# Reading a nanobody interface on an ArpU family regulator

A methionine at the end of a helix stood out in this site, its flexible, nonpolar side chain lying next to a charged aspartate. It belonged to the target, a bacterial phage transcriptional regulator of the ArpU family. The binder was a nanobody of 116 residues.

Target sequence: MVKLDADIKTIARSIIQGNEKRKKRIKNGQASAFDLQAAQVVENALRGTCGNIESVRVRRQMQEKIYKSIVYNMPYEYIADALCGRRQFYEYRQEFIKRVASAMDMLPEQKGQEHGN

Starting nanobody sequence: QLQLVESGGGLVQAGGSLRLSCTASGSTKHTGWFRQGPGKEREFVAAIVSIQNSTYYVDSVKGRFTISRDNAKNTLYLQMNSLKSEDTAVYYCAAKLAISLLTKYWGKGTRVTVSS

All structures and binding effects described here were predicted by computer, and none was measured in a laboratory. Residues were numbered sequentially along each chain, without an antibody scheme, which made the target's methionine Met106. Each mutant carried replacements in the nanobody and was compared with the parent sequence, meaning the best design up to that point.

## 1. Positions 100 and 104

Serine 100 to proline with lysine 104 to leucine was expected to weaken the complex greatly. Binder Ser100 had rested against target Lys98, while binder Lys104 touched target Met106 and hydrogen-bonded to the Asp105 backbone. The mutant could not be placed reliably on the target, so its own contacts were unknown. Leucine's side chain cannot donate a hydrogen bond and proline restricts the backbone, so either could have been responsible.

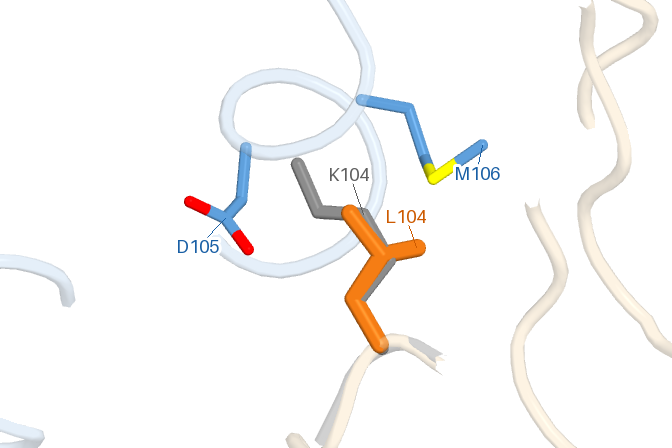
Lysine 104 to leucine, overlaid on the parent pose, with the old side chain gray, the new one orange and target Asp105 and Met106 blue. Dashes in these pictures mark polar contacts in a single prediction; the text follows the consensus of the predictions, so the two can differ.

## 2. Positions 54 and 102

The predicted consequence of serine 54 to glutamate with leucine 102 to isoleucine was much weaker binding. Binder Ser54 had hydrogen-bonded to target Asn44, and binder Leu102 had lain against target Asp5, Ile8, Ala101 and Ser102. No dependable structure emerged. Glutamate may have been too long for serine's role, or isoleucine, which branches closer to the backbone, may have fitted leucine's space poorly.

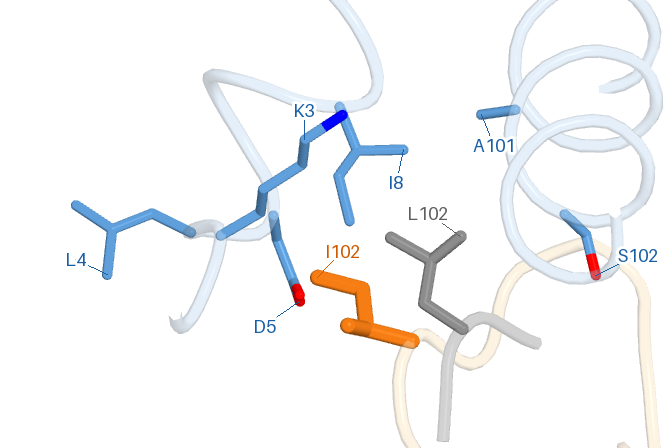
Leucine 102 to isoleucine, overlaid on the parent pose near target Asp5, Ile8, Ala101 and Ser102.

## 3. Positions 30 and 100

Histidine 30 to tryptophan with serine 100 to proline was a probable impairment, and a large one. Binder His30 had sat against target Ser102 and Met106, and binder Ser100 against target Lys98. The mutant's position was uncertain. Tryptophan's larger ring system might have crowded the helix, but the proline, shared with mutant 1, was also suspect.

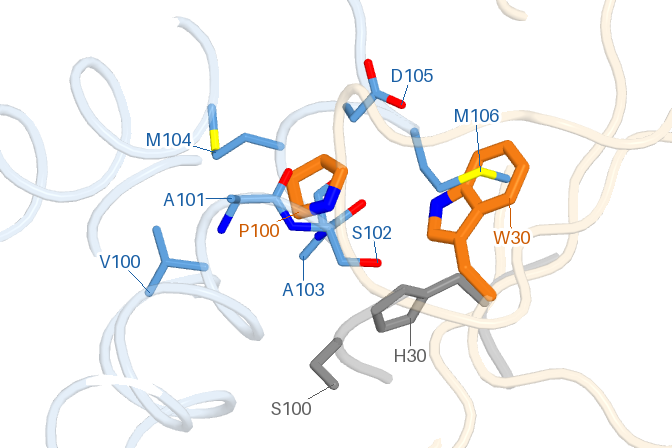
Histidine 30 to tryptophan and serine 100 to proline, overlaid on the parent pose near target Ser102, Ala103 and Met106.

## 4. Positions 96 and 101

Lysine 96 to isoleucine with leucine 101 to arginine was expected to weaken the complex severely. Binder Lys96 had formed a salt bridge with target Asp105 while touching target Ser102 and Met106. Binder Leu101 had hydrogen-bonded through its backbone to that same serine. No reliable complex was obtained, but isoleucine could not have kept the charge pairing, and arginine added bulk and charge that may have disturbed the loop.

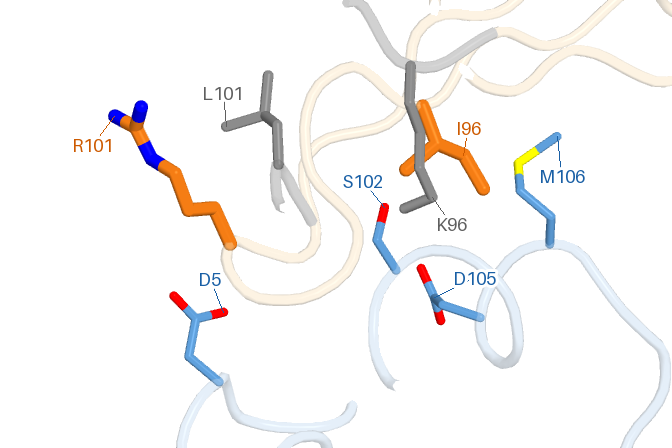
Lysine 96 to isoleucine and leucine 101 to arginine, overlaid on the parent pose near target Asp5, Ser102, Asp105 and Met106.

## 5. Positions 49 and 100

The computed consequence of valine 49 to tyrosine with serine 100 to isoleucine was sharply weakened binding. Binder Val49 had touched target Ala103, and binder Ser100 target Lys98. Both replacements enlarged side chains already in contact with the helix. Crowding was therefore plausible, although there was no trustworthy model to confirm it.

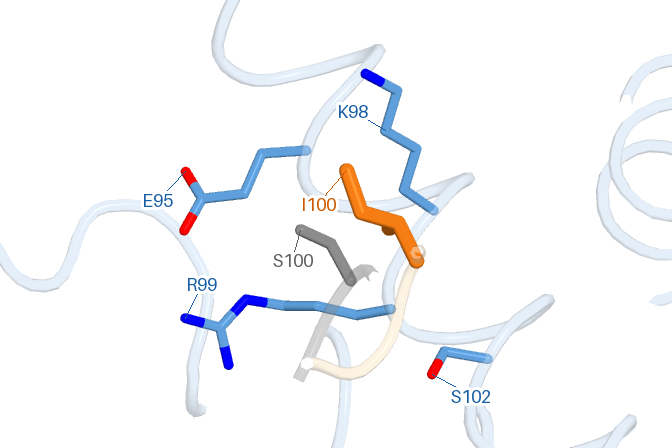
Serine 100 to isoleucine, overlaid on the parent pose near target Glu95, Lys98 and Arg99.

## 6. Positions 30 and 104

Histidine 30 to leucine with lysine 104 to leucine was a probable major impairment. Both original binder residues had touched target Met106, and each had also met a polar target neighbor, Ser102 for the histidine and Asp105 for the lysine. The mutant found no convincing placement. Leucine generally packs well with methionine, but this patch apparently needed more than nonpolar contact.

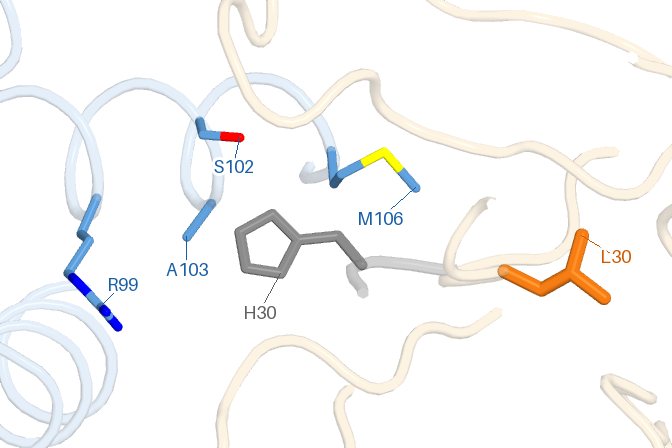
Histidine 30 to leucine, overlaid on the parent pose near target Ser102, Ala103 and Met106.

## 7. Positions 56 and 101

Tyrosine 56 to tryptophan with leucine 101 to isoleucine was expected to leave the complex about as strong as before. Binder Trp56 kept the tyrosine's contacts with target Gln37 and Leu107 but lost Gln40 and Val41. Binder Ile101 retained the backbone hydrogen bond to target Ser102 and added packing against it and target Lys98.

Elsewhere, binder Ile99 lost its contacts with target Arg99 and Ser102, and binder Ser100 left target Lys98. Gains and losses seemed to cancel, and the parent sequence was kept.

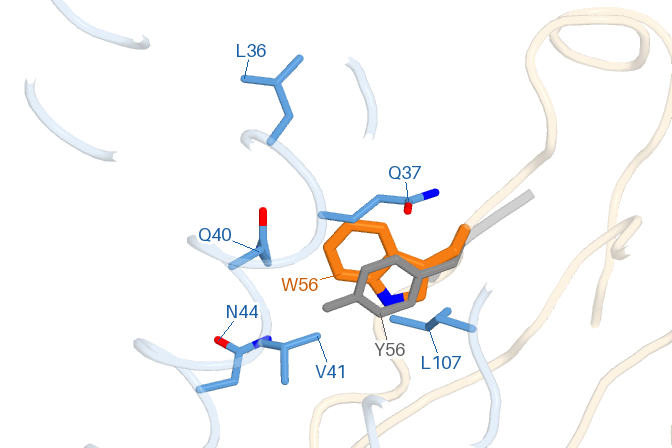
Tyrosine 56 to tryptophan, with target Gln37, Gln40, Val41 and Leu107.

## 8. Positions 49 and 104

The predicted consequence of valine 49 to glycine with lysine 104 to histidine was far weaker binding. Glycine removed the binder side chain that had met target Ala103. Histidine, shorter than lysine and mostly uncharged, may have failed to reach the backbone of target Asp105. The bound arrangement was unresolved, and the two effects could not be separated.

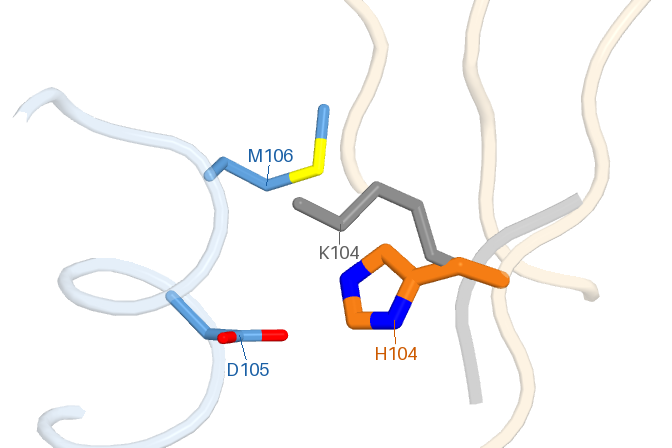
Lysine 104 to histidine, overlaid on the parent pose near target Asp105 and Met106.

## 9. Positions 54 and 99

Serine 54 to threonine with isoleucine 99 to leucine was a probable improvement. Binder Thr54 kept the hydrogen bond to target Asn44 and, being a methyl group larger, also touched target Gln40. Binder Leu99 lay against target Lys98 as well as Arg99, but gave up the backbone hydrogen bond to target Ser102.

Nearby contacts shifted too. The backbone of binder Ser100 now bonded to that serine, while binder Leu101 lost its bond there and reached target Asp5. Binder Phe44 left target Met106, and binder Lys29 approached the similarly charged target Arg99. The added packing may have outweighed these costs. Both replacements entered the parent sequence.

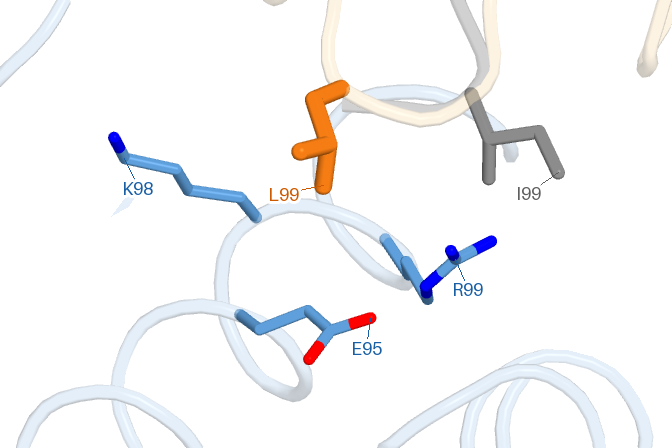
Isoleucine 99 to leucine, with target Glu95, Lys98 and Arg99.

## 10. Positions 32 and 96

Glycine 32 to valine with lysine 96 to histidine was expected to weaken the complex greatly relative to the new parent sequence. Binder Gly32 had only grazed target Met106, whereas binder Lys96 had lain against it and paired with target Asp105. The mutant gave no credible structure. Histidine probably sacrificed the salt bridge, and valine may have needed more room than was available.

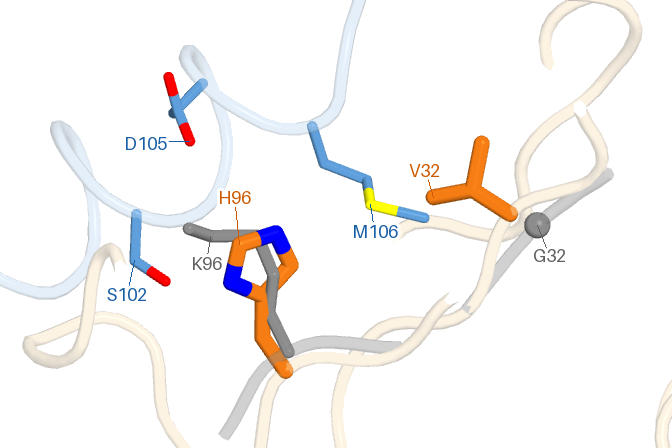
Lysine 96 to histidine and glycine 32 to valine, overlaid on the parent pose near target Ser102, Asp105 and Met106.

## 11. Positions 56 and 101

The modelled consequence of tyrosine 56 to aspartate with leucine 101 to lysine was a steep loss of binding. Binder Tyr56 had covered target Gln37 and Leu107 and hydrogen-bonded to Gln40, while binder Leu101 had touched target Asp5, Lys9 and Lys98. New contacts could not be assigned. Losing the aromatic ring could have been costly, as could putting a positive charge near those target lysines.

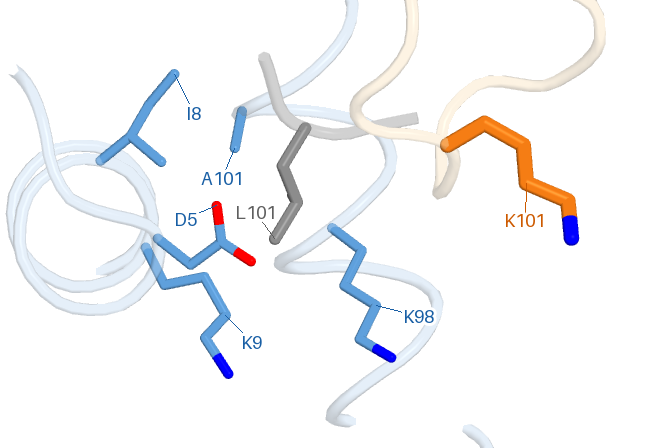
Leucine 101 to lysine, overlaid on the parent pose near target Asp5, Lys9 and Lys98.

## 12. Positions 95 and 99

Alanine 95 to valine with leucine 99 to arginine was a probable severe impairment. Binder Ala95 had been at the very edge of contact with target Met106, and binder Leu99 had rested on target Lys98 and Arg99. Those basic residues offer hydrocarbon stems for packing, but their charged tips may have repelled arginine. With the mutant's placement in doubt, crowding by valine also remained possible.

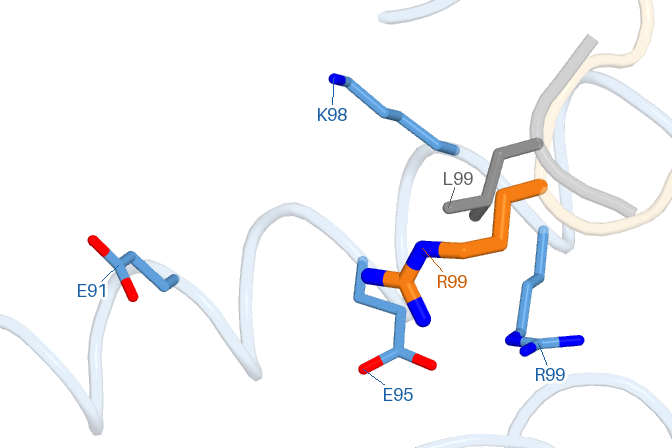
Leucine 99 to arginine, overlaid on the parent pose near target Glu95, Lys98 and Arg99.

## 13. Positions 56 and 99

Tyrosine 56 to glutamine with leucine 99 to isoleucine was expected to weaken the complex drastically. No clear binding arrangement emerged. Glutamine could in principle hydrogen-bond to target Gln40, but it lacked the ring that had spanned target Gln37 and Leu107. Isoleucine at binder position 99 had already fitted against target Arg99 in the starting design, so losing the tyrosine seemed the likelier cause.

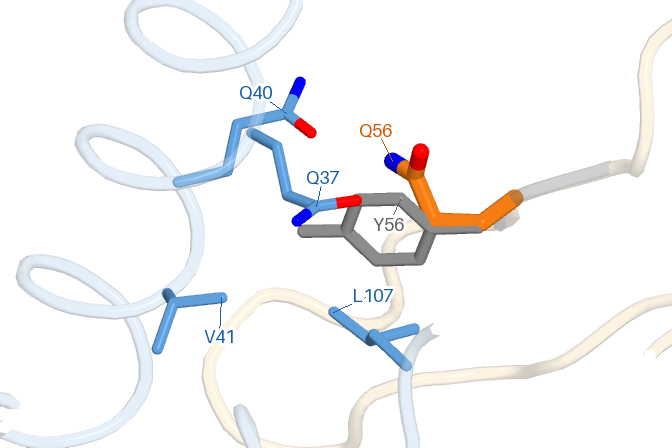
Tyrosine 56 to glutamine, overlaid on the parent pose near target Gln37, Gln40 and Leu107.

## 14. Positions 99 and 101

The predicted consequence of leucine 99 to isoleucine with leucine 101 to glycine was greatly strengthened binding. Binder Ile99 lost contact with target Lys98, stayed against Arg99 and regained its backbone hydrogen bond to target Ser102. Binder Gly101 traded the leucine's packing on target Asp5, Lys9 and Lys98 for its own backbone bond to that serine.

Binder Phe44 returned to target Met106, binder Ile51 met target Asn44 and Ala45, and binder Lys29 was no longer close to target Arg99. In exchange, binder Ser100 lost its backbone bond to target Ser102, and binder Leu102 left target Leu4. Glycine's flexibility may have let the loop settle against the helix, although neither replacement was tested alone. Both were carried into the parent sequence.

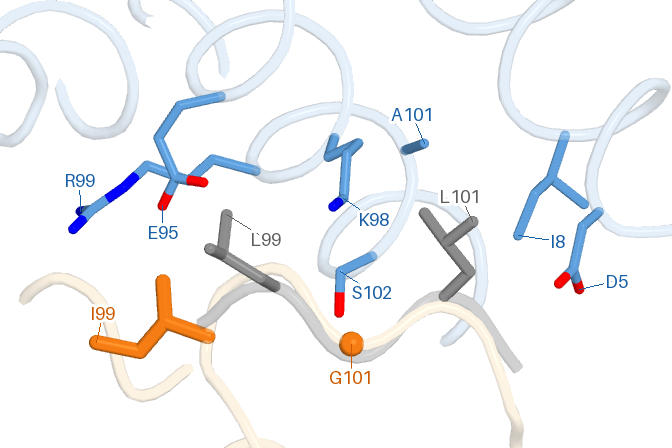
Leucine 101 to glycine and leucine 99 to isoleucine, with target Asp5, Lys98, Arg99 and Ser102.

## 15. Positions 30 and 94

Histidine 30 to glycine with alanine 94 to phenylalanine was a probable large impairment. In the updated parent sequence, binder His30 had hydrogen-bonded to target Ser102 and also touched Ala103 and Met106, while binder Ala94 only brushed the methionine. The mutant could not be positioned with confidence. Glycine removed the histidine ring, and phenylalanine may have been too bulky for the alanine's place.

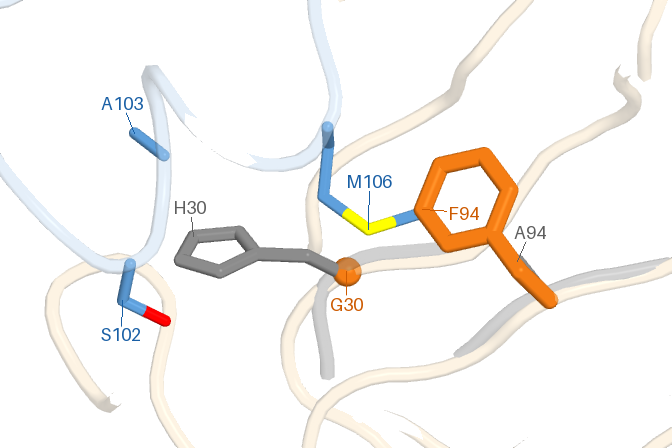
Histidine 30 to glycine and alanine 94 to phenylalanine, overlaid on the parent pose near target Ser102, Ala103 and Met106.

## 16. Positions 54 and 96

Threonine 54 to serine with lysine 96 to isoleucine was expected to make the complex far weaker. Binder Thr54 by now made only marginal contact with target Gln40 and Asn44, and serine had been accommodated there at the start. Although no firm structure was available, suspicion fell mainly on binder position 96, where the salt bridge to target Asp105 could no longer form.

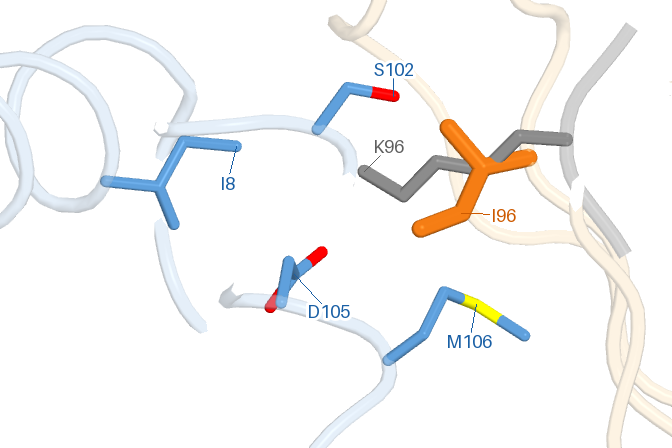
Lysine 96 to isoleucine, overlaid on the parent pose near target Ser102, Asp105 and Met106.

## 17. Positions 56 and 104

The computed consequence of tyrosine 56 to phenylalanine with lysine 104 to arginine was weakened binding. Binder Phe56 still lay against target Gln37 and Leu107 but lacked the hydroxyl to bond with Gln40. Binder Arg104 kept the lysine's contact with target Met106 and its salt bridge to Asp105, yet lost the hydrogen bond to that aspartate's backbone and approached the positive target Lys3.

Binder Thr54 gained packing against target Gln40, but binder Val49, Ser100 and Leu102 lost interactions with target Leu107, Glu95 and Ile8, respectively. Even these conservative replacements apparently disturbed the fit, and neither was kept.

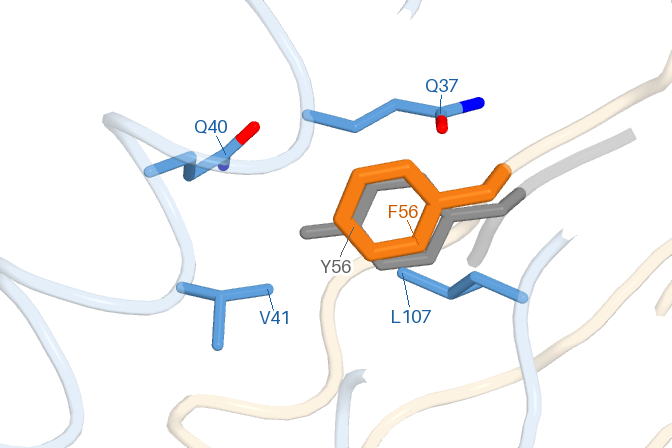
Tyrosine 56 to phenylalanine, with target Gln37, Gln40 and Leu107.

## 18. Positions 30 and 104

Histidine 30 to isoleucine with lysine 104 to arginine was a probable heavy impairment. Unlike mutant 17, which shared the arginine, this one had no well-defined place on the target. That contrast pointed toward binder position 30, where isoleucine could supply neither histidine's side-chain hydrogen bond to target Ser102 nor a flat ring against Ala103 and Met106.

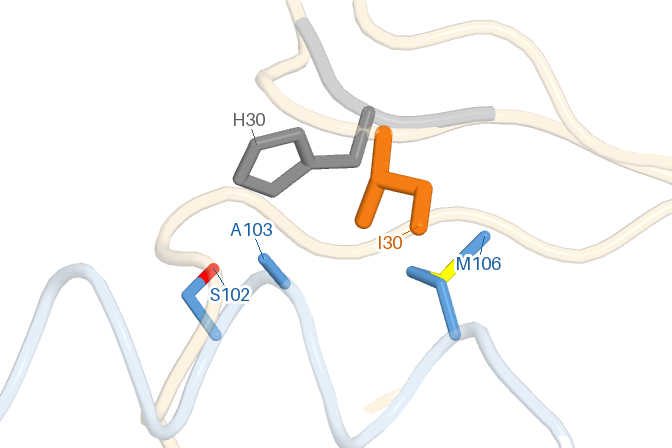
Histidine 30 to isoleucine, overlaid on the parent pose near target Ser102, Ala103 and Met106.

## The resulting design and the target's preferences

Mutant 14 was the best design overall and was predicted to bind far better than the start. Its net replacements were serine 54 to threonine and leucine 101 to glycine, since position 99 had returned to isoleucine.

Final nanobody sequence: QLQLVESGGGLVQAGGSLRLSCTASGSTKHTGWFRQGPGKEREFVAAIVSIQNTTYYVDSVKGRFTISRDNAKNTLYLQMNSLKSEDTAVYYCAAKLAISGLTKYWGKGTRVTVSS

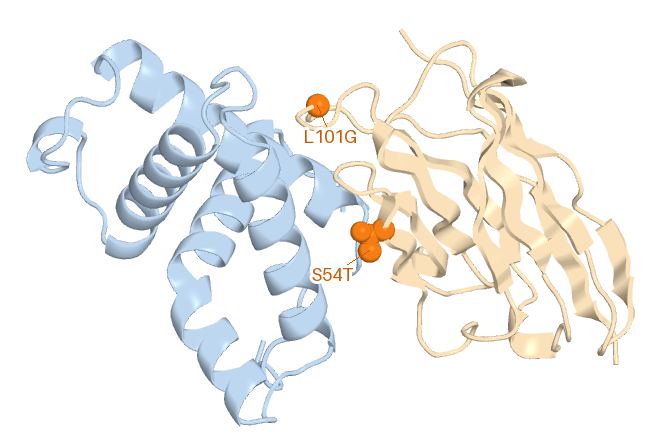
The whole final complex, with the target pale blue, the binder pale orange and the side chains that differ from the start as orange spheres.

The predictions favored surrounding target Met106 with binder His30, Phe34, Phe44, Lys96 and Lys104. Both lysines also paired with target Asp105, while target Ser102 hydrogen-bonded to the histidine and to the backbones of binder Ile99 and Gly101. In that binder loop, the preferred combination was isoleucine at 99, a small polar serine at 100 bonding to target Glu95, glycine at 101, and leucine at 102 against target Asp5, Ile8 and Lys9. Binder position 56 was best served by an aromatic ring against target Gln37 and Leu107, with tyrosine also bonding to Gln40, and position 54 by a small hydroxyl-bearing residue.

The predictions disfavored mutants that replaced binder His30, Lys96 or Lys104, removed the ring at 56, put positive charge at 99 or 101, or placed proline at 100. Added bulk at binder positions 32, 49, 94 and 95 also accompanied poor results. Because every mutant carried a pair of replacements, these preferences remained inferences, firmest where different mutants agreed.